Redesigning a minibinder for a Bacillales DNA-binding protein

The target is a DNA-binding protein from Bacillales, or possibly one domain of it.

Target sequence: MKEIDKYMFLQEAAIRWGIPYETVKNKVKPSLVKEEQINSMIKRGLIKYFEPPRDPNRIYKRDQKTWLVSIDAMHEWFGEPKNKE

Starting binder: QSPSEKSTKGLSPDMKLIFKIIKKAAPEVYDEFDRRGEGKSEKDDDRIRDKISEIAMPKVLAIRKANNQ

The predicted pose of the binder on its target:
């Protein structure tokens, strides 16, 4: 399975598993998940992120991660997908 | 190394492509928020993140579909 097939956007993962988007977002939310667990999941290749470069001339200046979650991460968190596509 | 450089180091071509699509989508969203004078509050964090994904996700899905035909 190619990596493009293995990693999903959070919204995509929520749709495939039939789970509310907020519930999936909570699994990578720093206020709800210990940093050491997040870092462990990154090291294991279960989740990845990209942080777009900031531009000091723009109104929005906060760090922003776009998360990708693996099929394996979703299985570990939620079990079998509801929508088996 | 910068955070962006670290996040791309050792990545497969597939992951580099996905990250490139996300990288291109982000300015589109930031430009829209700048045009509207938005992005100042933390309330906007989720809106910006969701909009980036809304632009990037269909492009990645289309590539995945093309690869699997």

No binding experiments lie behind what follows; structures and outcomes alike are predictions.

1. Q: The binder's F19, in helix 2, rests on the target's Y49, F50 and L68, while its loop residue K40 contacts target I59 and R62. Does an F19L/K40D variant retain, exceed or fall short of the starting template's binding?

A: It is predicted to fall far short. No reliable complex emerges to explain why, though losing an aromatic ring from a hydrophobic patch is a plausible cause.

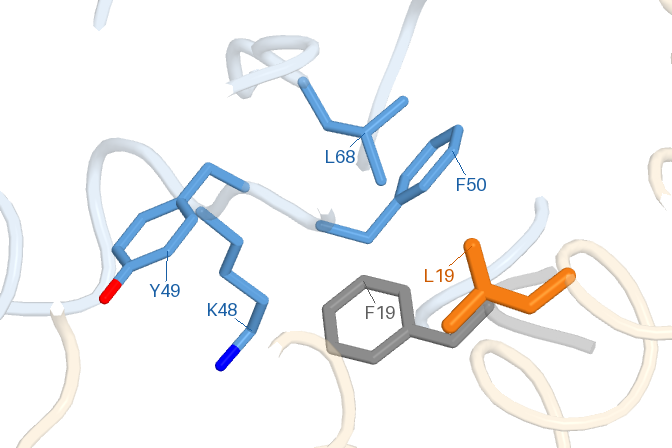
F19L beside target K48, Y49, F50 and L68, with the old side chain gray, the new one orange and target residues blue. Only one of the repeated predictions is pictured each time, with dashes for its possible hydrogen bonds; the description keeps to bonds found in a majority of the models.

2. Q: In helix 2, I22 touches target F9, F50 and T66, and K23 touches target F50 and P53. In helix 3, D46 pairs with target K25. If I22L, K23R and D46E were the only differences, would binding stay the same?

A: No, it is predicted to decrease. R23 and E46 keep their partners, but L22 loses target T66 and E46 approaches the target's negative E22. Altered packing or repulsion could be responsible.

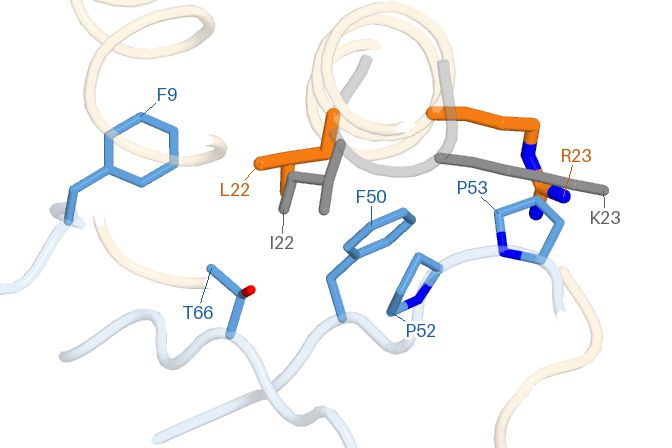
I22L and K23R with target F9, F50, P53 and T66.

3. Q: Take I22L again, at the same hydrophobic patch, now with G39S in the loop, where glycine's backbone hydrogen-bonds to target R62. Worth it?

A: Probably not; binding is predicted to fall. L22 again misses target T66, and S39 finds no lasting partner. The repeat suggests that isoleucine's branching fits better, although neither round isolates that swap.

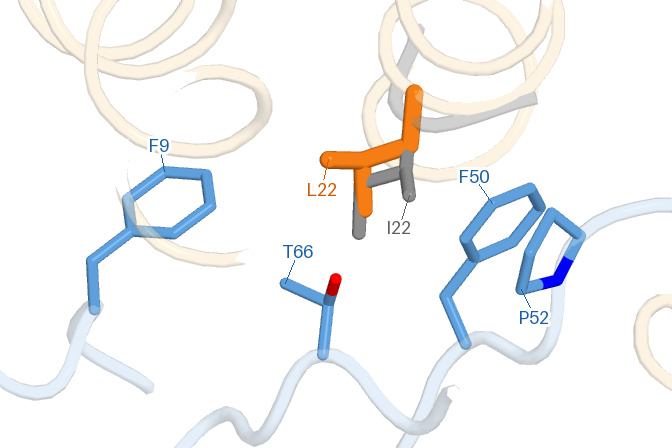
I22L among target F9, F50, P52 and T66.

4. Q: In helix 2, D14 hydrogen-bonds to the target backbone at E3 and I4, and D34 does so at I59. G39 bonds to target R62. Does D14E/D34F/G39L match, beat or trail the template?

A: It trails in predicted binding. E14 lies against target K2 and I4, while F34 and L39 only graze the surface. All three positions lose their hydrogen bonds, which added bulk apparently cannot replace.

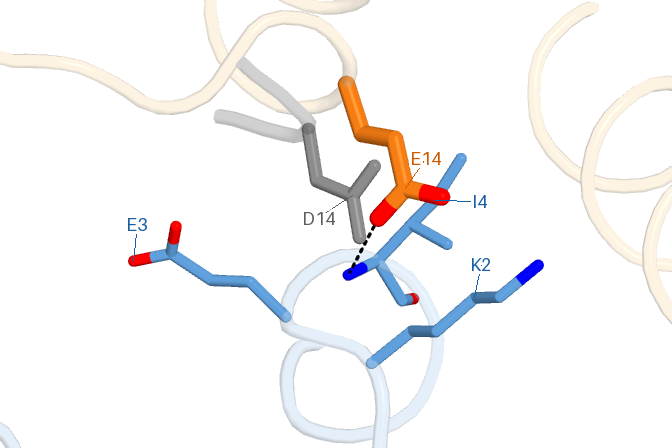
D14E beside target K2, E3 and I4.

5. Q: Y30 in helix 2 lies against target R58 and Y60, loop residue G37 brushes target I59, and D45 in helix 3 bonds with target Y60, R62 and Q64. Would Y30D, G37L and D45H leave binding unchanged?

A: No, a large drop is predicted. D30 forms salt bridges with target R58 and R62, and L37 engages target Y60, but H45 makes almost no contact. Losing D45's polar network may outweigh those gains.

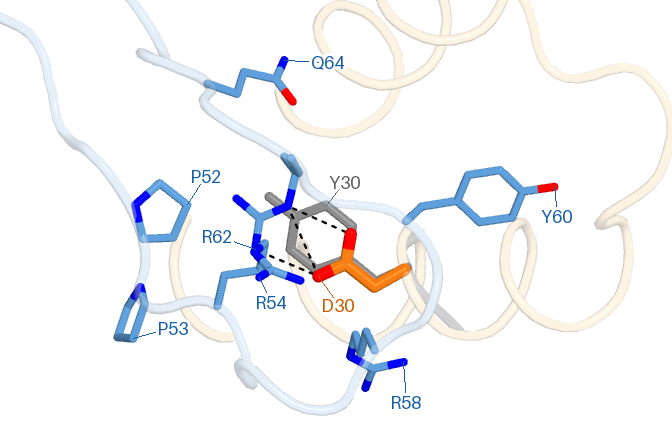
Y30D with nearby target residues, including R58, Y60 and R62.

6. Q: In helix 3, E42 leans on target R62 and D50 hydrogen-bonds to target Y21. Are E42D and D50E worth making?

A: Probably not; weaker binding is expected. D42 gains a salt bridge to target R62, but E50 leaves target Y21 and only skims Q11. Even with the charge preserved, an extra carbon may spoil the hydrogen-bond geometry.

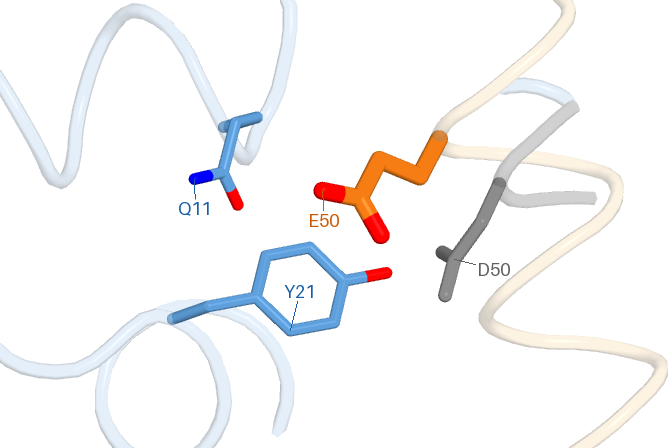
D50E with target Q11 and Y21.

7. Q: S4 in helix 1 grazes target E51, and L61 in helix 3 sits against target E12. Does S4F/L61M retain, exceed or fall short of the template's binding?

A: It exceeds it in the prediction and becomes the new template. F4 settles against target F50, while M61 keeps the contact with target E12. The added aromatic packing seems the likelier contributor, but the swaps are not tested separately.

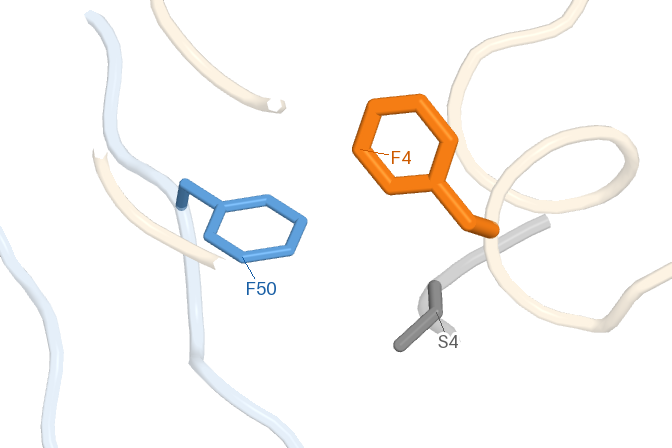
S4F beside target F50, with the old binder laid onto the new pose.

8. Q: The loop's G39 bonds to target R62. In helix 3, E54 brushes target Q11 and A56 nestles against target F9. With G39A, E54D and A56R, would binding hold steady?

A: No, it is predicted to fall sharply, and no dependable pose is found. One possibility is that a long, charged arginine cannot fit where alanine meets an aromatic ring.

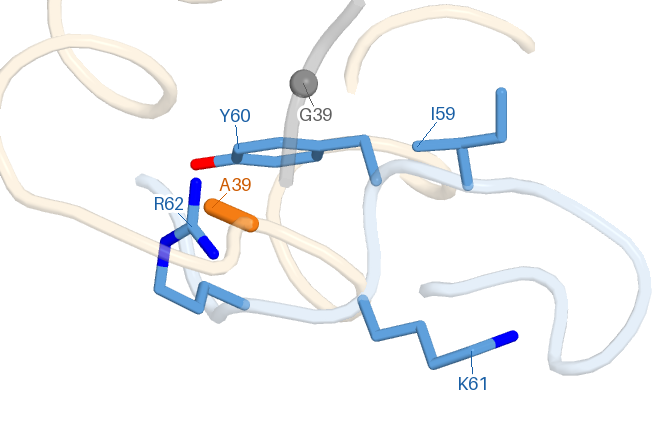
G39A near target I59, Y60, K61 and R62, with the variant laid onto the earlier design's pose.

9. Q: Along helix 3, E42 touches target R62, D50 bonds with target Y21 and now K25, and M61 touches target E12. Is E42K/D50L/M61V worth a try?

A: Probably not; a steep loss of binding is predicted. L50 still touches target Y21 but forms neither polar bond, V61 hardly reaches target E12, and K42 puts a positive charge against target R62. Each could contribute.

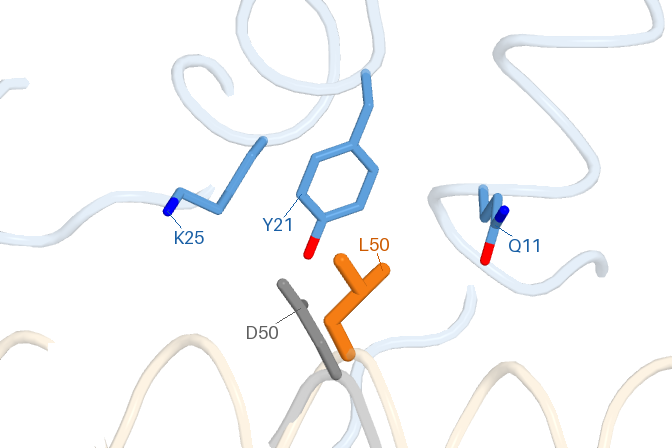
D50L with target Q11, Y21 and K25.

10. Q: M15 in helix 2 contacts target E3, Y7 and K48. R64 in helix 3 hydrogen-bonds to the target backbone at I4 and Y7 and pairs with target E12. Does M15F/R64H match, beat or trail the template?

A: It trails far behind in predicted binding, with no trustworthy pose. Histidine is shorter than arginine and mostly neutral, so it probably cannot sustain that network. The rigid F15 may also fit poorly.

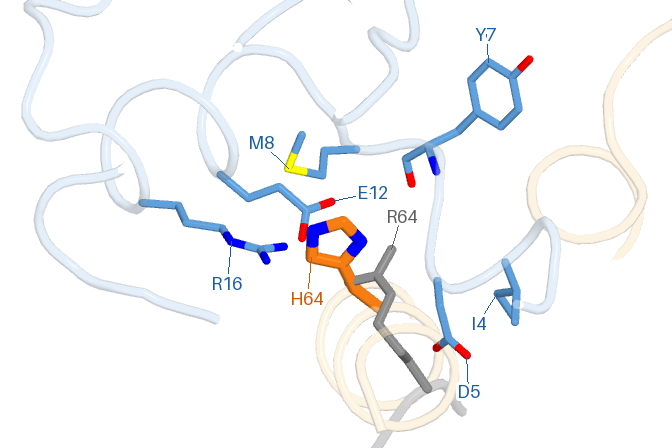
R64H near target I4, D5, Y7 and E12, with the variant laid onto the earlier design's pose.

11. Q: F19 covers target Y49, F50 and L68, and D50 holds target Y21 and K25. If only F19I and D50E were made, would binding remain the same?

A: No, a large decrease is predicted. The binder shifts, I19 keeps only target F50, and E50 moves to target Q11. Alongside rounds 1 and 6, this hints that both the broad ring and the short acid matter.

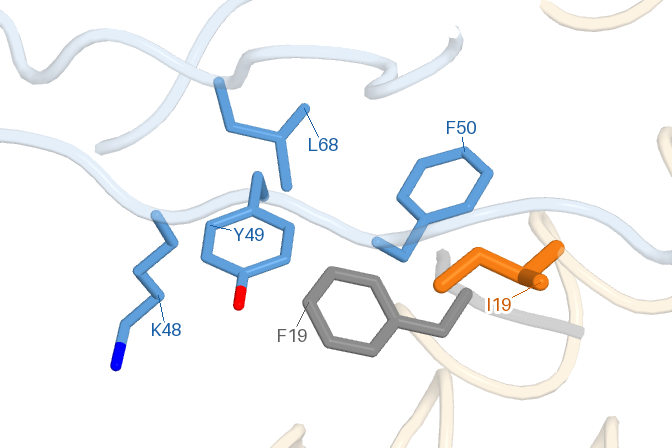
F19I beside target K48, Y49, F50 and L68.

12. Q: In helix 3, D46 forms a salt bridge with target K25, and M61 rests on target E12. Would D46I with M61T pay off?

A: Probably not; modelled binding falls. T61 gains a hydrogen bond to target E12, but I46 scarcely meets target K25. The new bond seems not to repay the lost charge pair and packing.

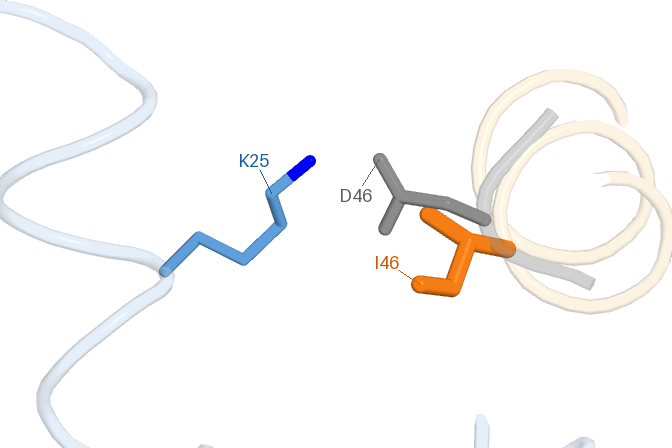
D46I beside target K25.

13. Q: D31 in helix 2 pairs with target R58, while R64 engages target I4, D5, Y7 and E12. Does D31M/R64N retain, exceed or fall short of the template's binding?

A: It is predicted to fall far short, and the binder cannot be placed with confidence. Both swaps remove a charge that complements the target. As in round 10, losing arginine's reach is a reasonable suspect.

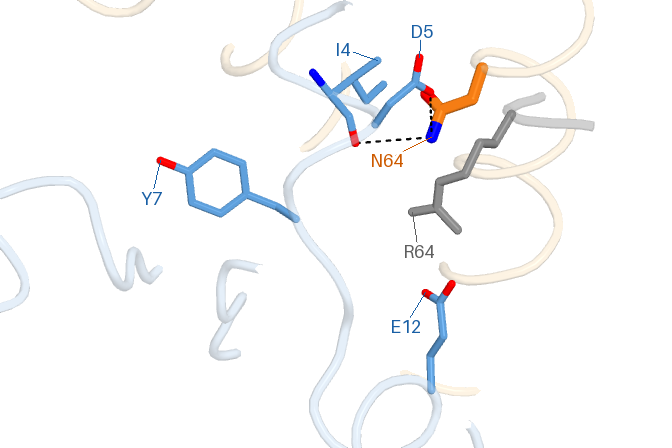
R64N near target I4, D5, Y7 and E12, with the variant laid onto the earlier design's pose.

14. Q: L17 in helix 2 has no consistent target contact, whereas M57 in helix 3 lies across target F9, Q11 and E12. Would binding be the same after L17M and M57D?

A: No, it is expected to be much weaker. No convincing complex is available to inspect, but aspartate would probably be unwelcome between the target's hydrophobic F9 and negative E12.

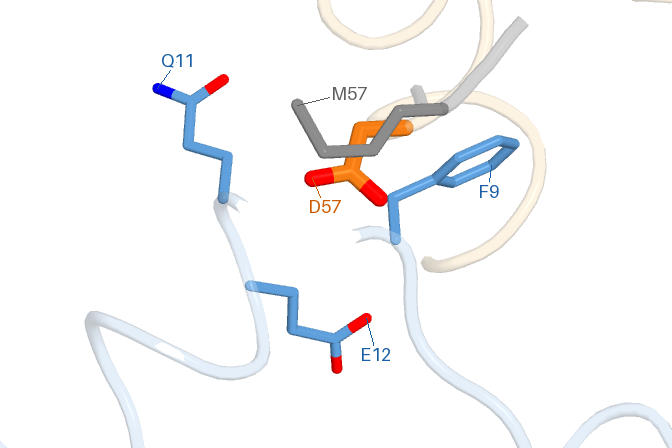
M57D near target F9, Q11 and E12, with the variant laid onto the earlier design's pose.

15. Q: Y30 leans on target R58 and Y60, while K43 and P58 in helix 3 have no regular target partners. How about Y30E, K43E and P58K: worth it?

A: Probably, yes. A gain in binding is predicted, and this becomes the template. E30 hydrogen-bonds to target Y60, despite sitting near the target's negative D55, and the binder loop makes new backbone bonds to target R58 and K61. E43 and K58 stay out of the interface, though removing proline may steady helix 3. No single swap can take the credit.

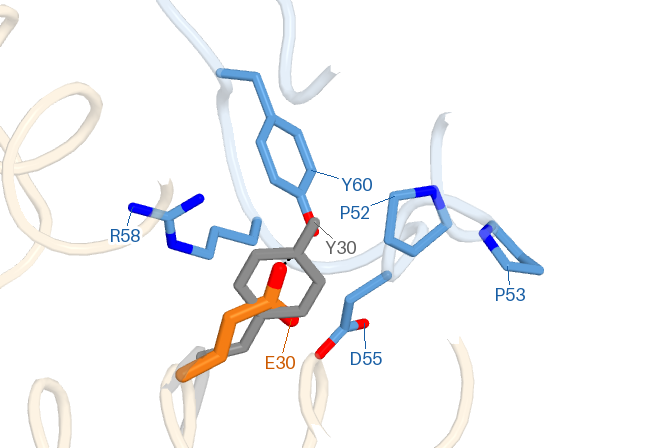
Y30E with target D55, R58 and Y60.

16. Q: In helix 2, M15 now touches target Y7 and K48, and F19 still covers target Y49, F50 and L68. Does M15Q/F19I match, beat or trail the template?

A: Its predicted binding trails by a wide margin. Q15 hydrogen-bonds to target E3 but leaves Y7, and I19 again reaches only target F50. Thinner hydrophobic packing is the likely cost.

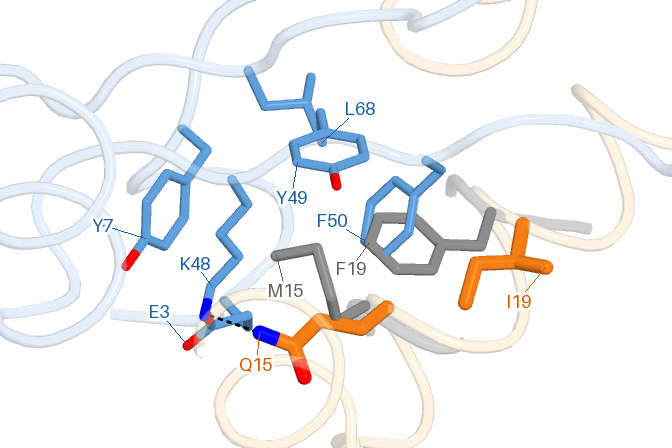
M15Q and F19I with target E3, Y7, K48, Y49, F50 and L68.

The best design comes from round 15 and carries S4F, Y30E, K43E, P58K and L61M. It is predicted to bind far better than the start, with a confidently modelled interface.

Final binder: QSPFEKSTKGLSPDMKLIFKIIKKAAPEVEDEFDRRGEGKSEEDDDRIRDKISEIAMKKVMAIRKANNQ

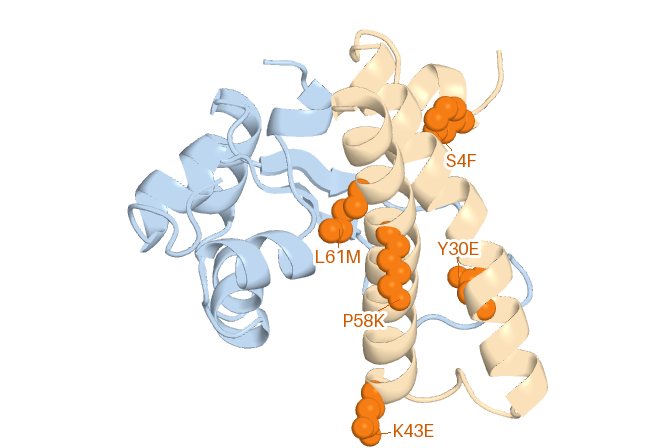
The final complex, with the target pale blue, the binder pale orange and side chains that differ from the start as orange spheres.

So what does this target want? The predictions favor a hydrophobic face over its I4, F9, Y49, F50 and L68. On the binder, that means an aromatic F19, a branched I22, flexible methionines at 15 and 57, and a small A56, supported by the unvaried I18 and V60. The best design adds F4 against target F50 and keeps a long side chain at binder position 61.

Around that face, the predictions favor polar side chains of the right length and charge: D14 for the target backbone at E3 and I4, and R64 for target E12 and the nearby backbone. Acids at binder positions 42, 45, 46 and 50 complement the target's R58, R62 and K25, and E30 bonds to target Y60. Glycine appears to suit binder position 39, and helix 3 may benefit from losing its proline.

The changes to avoid are shrinking binder F19 or R64, putting charge against target F9, lengthening the binder's aspartates at 14, 46 or 50, and removing its acids at 42, 45, 46 or 50. Every round combines swaps, so these preferences are inferences, best supported where the same position disappoints repeatedly.